The target is a type II toxin-antitoxin system HicA family toxin from Spirochaetales.

Target sequence: MPSKLTKLIQKMQSQPNNISFDELCYVLEHIGCVKHATGGSHFVFKIPNASLMLSVPKHKPVKATYIRQAFKIFSLEEKLDEED

Starting binder: MASFVRDFIRSIYKMLRWLEEDISKNPSFSRKDIVKIYELALENVEIDEDDVMERASEEDKKIVRENADFVKDYFRRKIRELAQ

Predicted complex (target, then binder):
């Protein structure tokens, strides 16, 4: 049985237009990001001491373009392989 | 200026600052690593700018473009310098 993290990454891959901001937060925080608010509407997800970060607005849902960027920046396909 | 525009501008300047801090702290990054870091950040700003511009008032569009262009041009210059 895949973990909740693996299931959400699979959802992000198969349904990038149907990912809530909270689902994105869960995934990114569980892979090691800290969420930094710049106000009420924009966030930077950053892995501490690494030059890996993503700026994303709080949308309902998050636009697919940002979901695809999260895969590139944080190598989320590799996380799926690790959980197998 | 709308609050989401302010939040976006803060986000991209925080990314620039944090990215430079992390690069300076990690002398083991190769030139290729650093180029990839700047390329990912540039793409994130491009996508985020496009999203903000779709929602921005005509009054706010100039300040969005000016600040996004400053940050994108910074990253483009760094990439060119490293490509020799």
């Amino acid at each position: 049985m895949p973990s909740k993290l693996t299931k959400l990454i699979q959802k992000m891959q198969s349904q990038p237009n149907n990912i809530s901001f909270d689902e994105l937060c869960y995934v990114l925080e569980h892979i090691g990001c800290v969420k930094h608010a710049t106000g009420g509407s924009h966030f930077v997800f950053k892995i501490p001491n690494a030059s890996l970060m993503l700026s994303v607005p709080k949308h309902k849902p998050v636009k697919a373009t940002y979901i695809r960027q999260a895969f590139k920046i944080f190598s989320l396909e590799e996380k799926l392989d690790e959980e197998d | 200026m709308a609050s989401f525009v302010r939040d976006f501008i803060r986000s991209i300047y925080k990314m620039l600052r944090w990215l430079e801090e992390d690069i300076s702290k990690n002398p083991s990054f190769s030139r290729k690593d650093i180029v990839k870091i700047y390329e990912l950040a540039l793409e994130n700003v491009e996508i985020d700018e496009d999203d903000v511009m779709e929602r921005a008032s005509e009054e706010d569009k100039k300040i969005v473009r000016e600040n996004a262009d400053f940050v994108k041009d910074y990253f483009r210059r760094k990439i060119r310098e490293l490509a020799q």

The structures here are computed rather than measured, so read every effect on binding as a prediction.

## Lysine 14

Does Lys14Tyr make the binder less effective at binding the target? Yes, it is predicted to be less effective. In the binder's first helix, lysine rests against the target's Thr38, whereas tyrosine reaches His36 and Val44. The binder's Asp7 and Asp22 each lose some contact, so accommodating the ring may disturb the helix's fit.

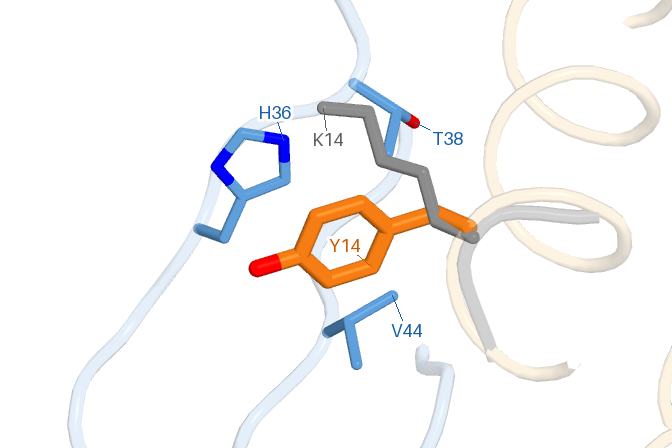
Lys14Tyr near the target's His36, Thr38 and Val44, with the old side chain gray, the new one orange and target residues blue. The close-ups each come from a single predicted structure, whose polar contacts are dashed; a bond that most other predictions lack is treated as absent in the text.

## Isoleucine 47

Does Ile47Val hurt binding? No, predicted binding is essentially unchanged. Both side chains reach from the second helix to the target's Tyr66 and Gln69, so isoleucine's extra carbon seems dispensable. The starting binder remains the best design so far.

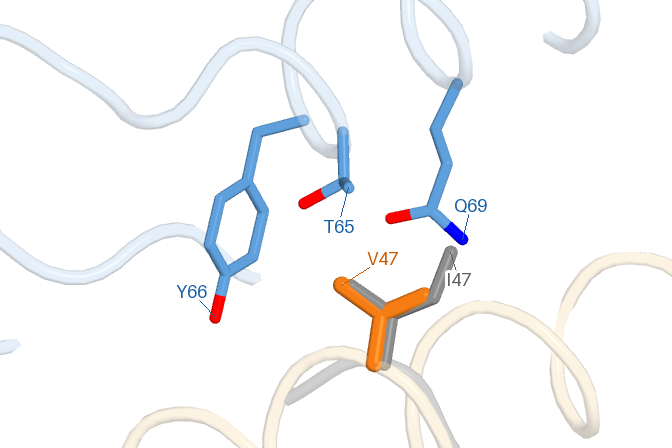
Ile47Val with the target's Thr65, Tyr66 and Gln69.

## Leucine 19

May I ask whether Leu19Trp is bad news for binding? Yes, the prediction is bad news. Leucine, in the first helix, only grazes the target's Ser51 and Met53. Tryptophan presses against both and hydrogen-bonds to the Ser51 backbone. These added contacts do not explain the decline.

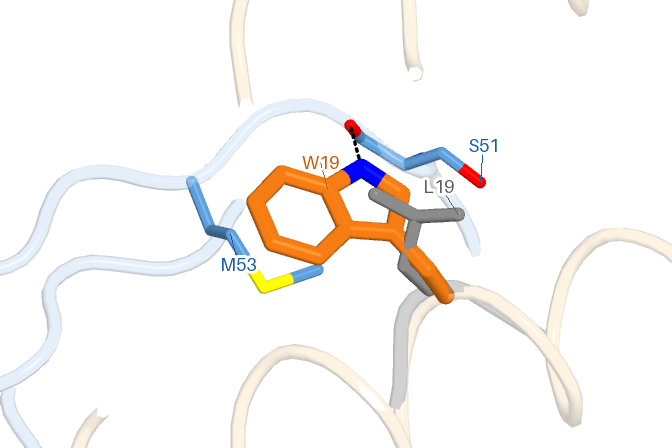
Leu19Trp with the target's Ser51 and Met53.

## Methionine 15

Is the effect of Met15Ile on affinity positive, negative or null? Null, as modelled. Isoleucine loses methionine's reach to the target's Ser55 but still covers Val44 and Met53, probably the part of this hydrophobic contact that matters.

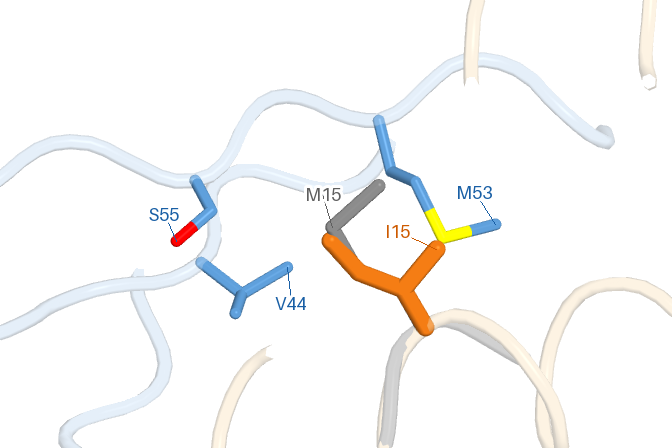
Met15Ile with the target's Val44, Met53 and Ser55.

## Isoleucine 37

How does Ile37Arg look for binding? Promising: predicted binding improves. Isoleucine, in the second helix, touches only the target's Ser51. Arginine keeps that contact, adds Leu52 and hydrogen-bonds to the Ala50 backbone, which the binder's Phe29 now approaches too. A long hydrogen-bond donor appears to suit this target loop. This mutant becomes the best design so far.

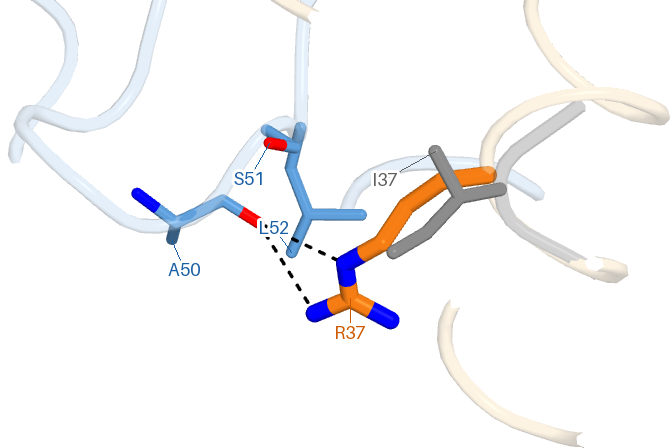
Ile37Arg with the target's Ala50, Ser51 and Leu52.

## Tryptophan 18

Does Trp18Phe leave the binder less effective? No, it is expected to bind about equally well. Either ring lies against the target's His36, Val44, Lys46 and Met53, suggesting that the smaller aromatic covers this surface adequately. Tryptophan stays.

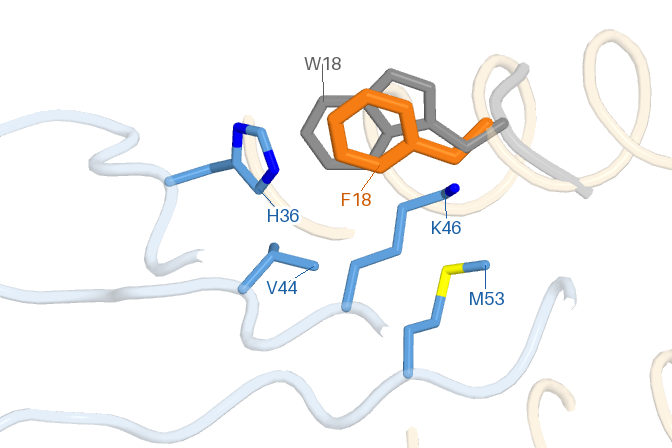
Trp18Phe with the target's His36, Val44, Lys46 and Met53.

## Aspartate 48

Does Asp48Leu hurt binding? No, it is predicted to help. Aspartate, in the second helix, hydrogen-bonds to the target's His42, Ser55 and Tyr66. Leucine gives up those bonds and nestles against Ser55 and Tyr66, while the binder's Asp51 picks up a hydrogen bond to Tyr66. Burying a charge means stripping away water, a cost aspartate's bonds may not have repaid. The best design so far now carries Ile37Arg/Asp48Leu.

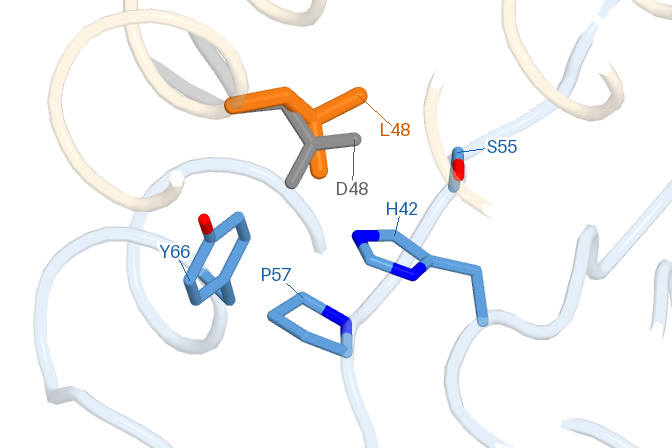
Asp48Leu with the target's His42, Ser55, Pro57 and Tyr66.

## Leucine 48

Would you call Leu48Thr bad news for binding? No, the prediction is neither good nor bad. Threonine meets the target's Ser55 and Tyr66 as leucine does. Since a small polar residue serves, leucine's earlier advantage may owe more to removing the charge than to adding hydrophobic bulk. Leucine stays.

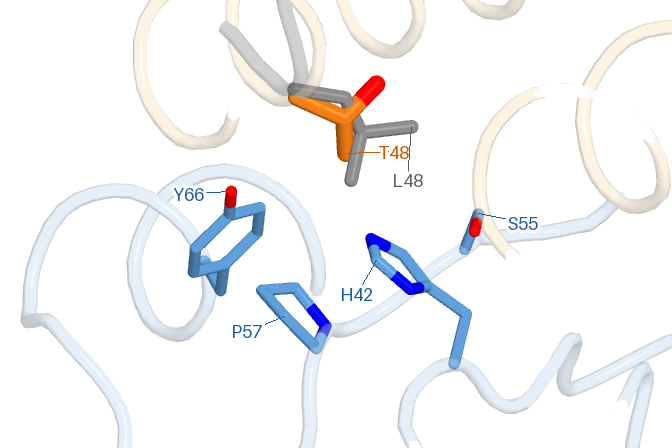
Leu48Thr with the target's His42, Ser55, Pro57 and Tyr66.

## Aspartate 22

Is the effect of Asp22Glu positive, negative or null? Null, for predicted affinity. Both acids form a salt bridge from the first helix to the target's Lys46 and hydrogen-bond to the Ser51 backbone. Glutamate adds bonds to the Asn49 backbone and the Ser51 side chain, with no evident benefit.

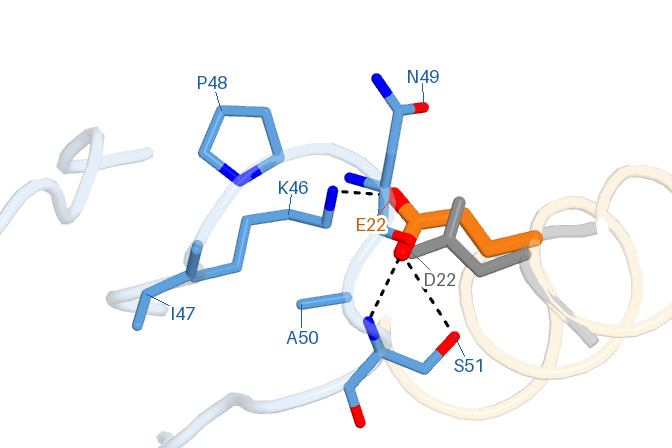
Asp22Glu with the target's Lys46, Asn49, Ala50 and Ser51.

## Position 48 again

How does Leu48Ile look for binding? Poor; modelled binding deteriorates. Isoleucine touches the same target residues, Ser55 and Tyr66, so the contacts offer no explanation. Branching near the backbone cannot be the whole reason, because the tolerated threonine branches there too. Being uncharged is evidently not enough.

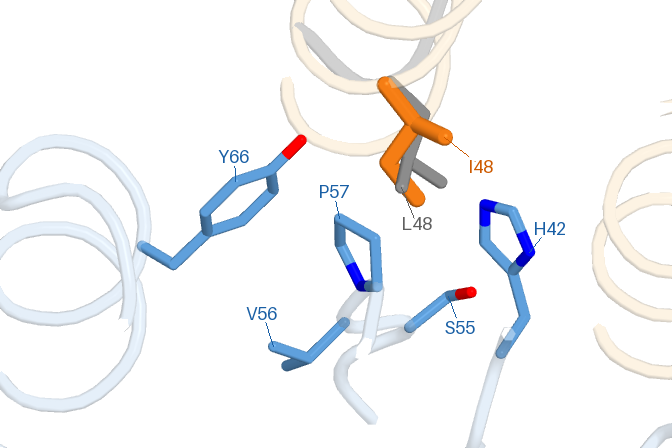
Leu48Ile with the target's His42, Ser55, Pro57 and Tyr66.

## Leucine 40

Does Leu40Ala make the binder less effective? No, it is predicted to be about as effective. Leucine spans the target's Lys72 and Ile73, while alanine reaches only Ile73. The binder's Arg37 gains a hydrogen bond to the target's Ser51. Bulk seems optional at this spot on the second helix.

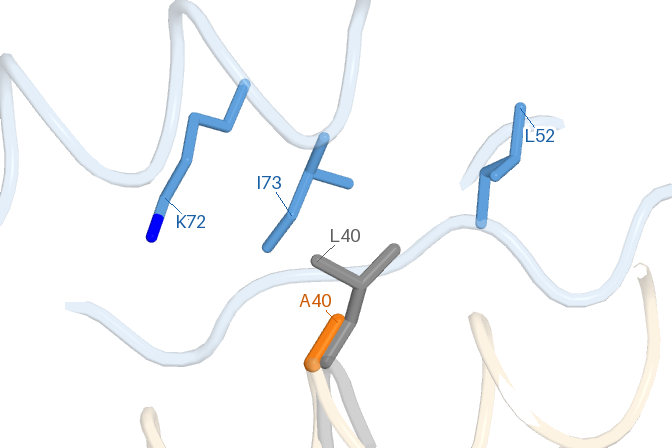
Leu40Ala with the target's Leu52, Lys72 and Ile73.

## Aspartate 7

Does Asp7Arg hurt binding? Yes, it hurts predicted binding badly. Aspartate, early in the first helix, hydrogen-bonds to the backbone of the target's Gly40 and Ser41 and to the Ser41 side chain. Arginine loses all of this and engages only Gly39. A compact carboxylate can accept hydrogen bonds from a loop's backbone amides, a role that a long, positive donor is unlikely to fill.

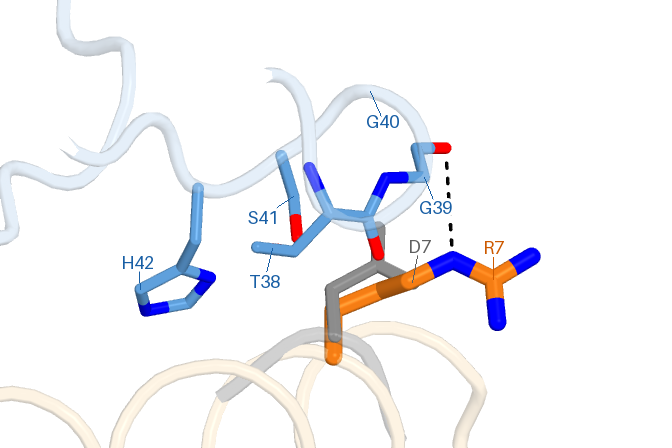
Asp7Arg with the target's loop from Thr38 to His42.

## Position 19 again

Might I ask whether Leu19Ile is bad news? No, it is neither good nor bad for predicted binding. Leucine now sits against the target's Ser51 and Met53, whereas isoleucine offers only a hydrogen bond from its own backbone to Ser51. The binder's Asp22 gains bonds to the same target loop, perhaps compensating.

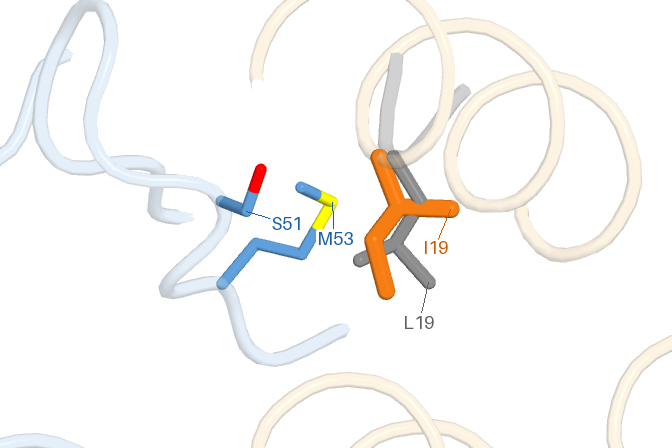
Leu19Ile with the target's Ser51 and Met53.

## Glutamate 43

Is the effect of Glu43Gln on affinity positive, negative or null? The computed effect is null. The salt bridge from the second helix to the target's Lys72 becomes a neutral hydrogen bond, and the binder's backbone bonds to the target's Gln69. A polar partner for Lys72 appears sufficient.

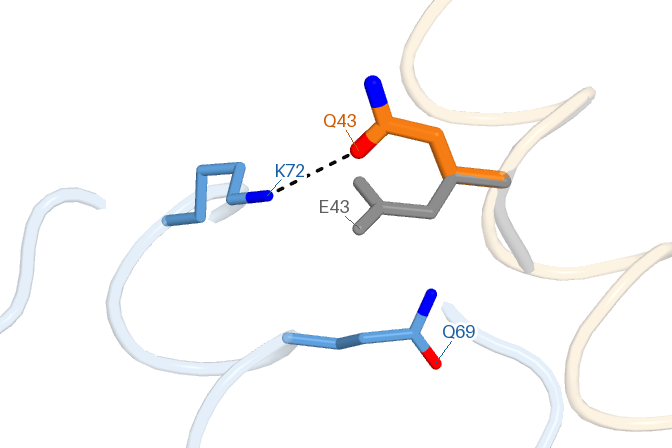
Glu43Gln with the target's Gln69 and Lys72.

## Phenylalanine 8

How does Phe8Asn look for binding? Unpromising, with weaker binding predicted. Asparagine still touches the target's His42, but presumably cannot match the broad face of an aromatic ring. The backbone of the binder's neighbouring Asp7 also loses its bond to the target's Thr38, and the binder's Asn44 loses its bond to Gln69.

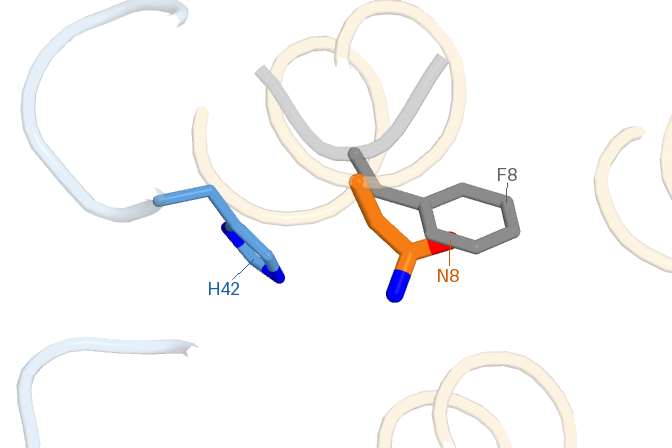
Phe8Asn with the target's His42.

## Position 7 again

Does Asp7Trp render the binder less effective? Yes, less effective in the model. Tryptophan spreads over the target's Gly39 through His42 and keeps the backbone bond to Thr38, but aspartate's bonds to Gly40 and Ser41 vanish. As with arginine, covering this loop seems no substitute for accepting its hydrogen bonds.

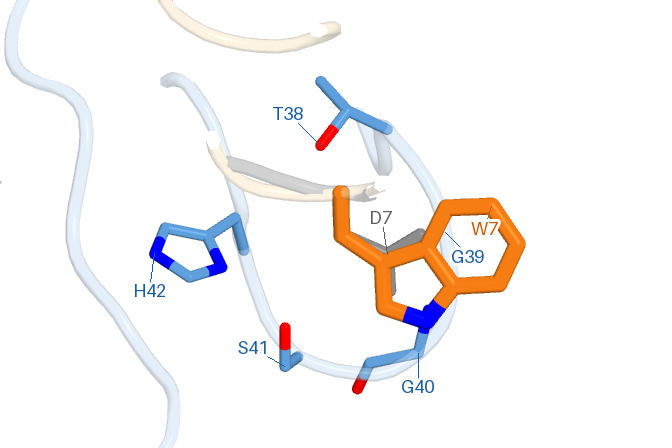
Asp7Trp with the target's loop from Thr38 to His42.

## Serine 11

Does Ser11Gly hurt binding? No, predicted binding holds about steady. Serine touches the target's Thr38 and hydrogen-bonds to Ser55, while glycine merely brushes Thr38 and Val44. The hydroxyl apparently contributes little.

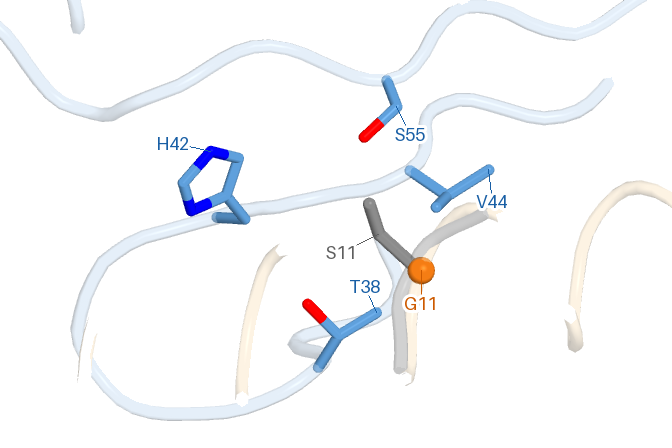
Ser11Gly with the target's Thr38, His42, Val44 and Ser55.

## Asparagine 44

And is Asn44Leu bad news for binding? Yes, it is predicted to be. Asparagine, in the second helix, hydrogen-bonds to the target's Gln69 and the Ser55 backbone. Leucine keeps contact with Leu54 and Ser55 and adds Tyr66, but cannot form those bonds. It probably covers a backbone group while leaving it without a partner.

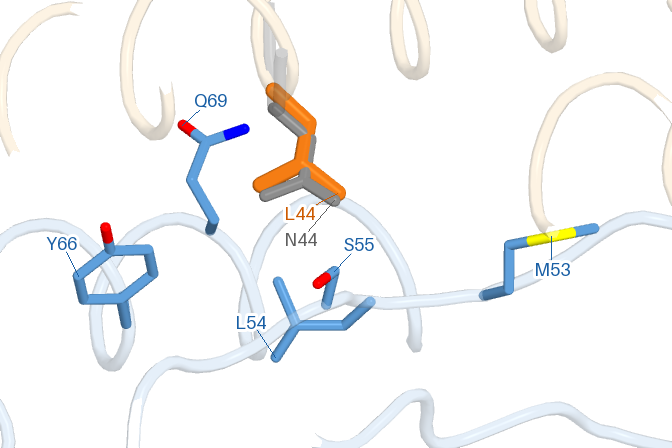
Asn44Leu with the target's Leu54, Ser55, Tyr66 and Gln69.

## What this target wants

The best design overall carries Ile37Arg/Asp48Leu. It is predicted to bind far better than the starting binder, and its modelled interface is confident.

Final binder: MASFVRDFIRSIYKMLRWLEEDISKNPSFSRKDIVKRYELALENVEILEDDVMERASEEDKKIVRENADFVKDYFRRKIRELAQ

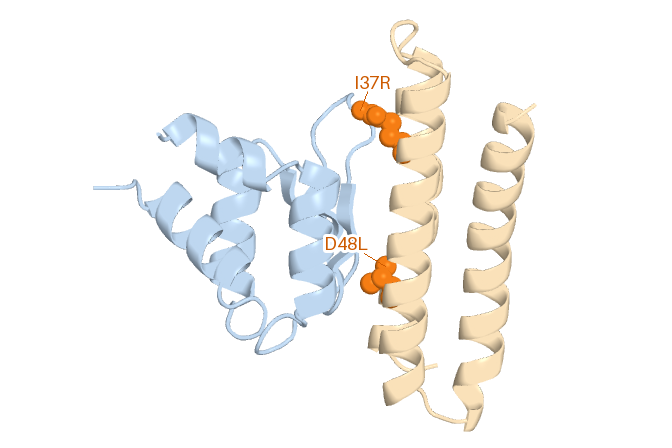
The final complex, with the target pale blue, the binder pale orange and the side chains that differ from the start as orange spheres.

The predictions favor side chains that hydrogen-bond to the target's backbone at key sites: the binder's Asp7 at Gly40 and Ser41, its Arg37 at Ala50, and its Asn44 at Ser55. They also favor the binder's Phe8 against the target's His42, and leucine or threonine at binder position 48 against Ser55 and Tyr66.

Other binder positions allow some choice. Methionine or isoleucine at 15 and either tested aromatic at 18 cover the target's Val44 and Met53, and either acid at 22 pairs with its Lys46. Positions 11, 40 and 47 tolerate smaller residues, and 43 can be neutral. The binder's Asp51 and Glu54 pair with the target's Lys63, though their importance is untested.

In the binder, the predictions argue against tyrosine at 14, tryptophan at 19, aspartate or isoleucine at 48, asparagine at 8 and leucine at 44. Above all, they disfavor trading Asp7 for a large residue, especially arginine.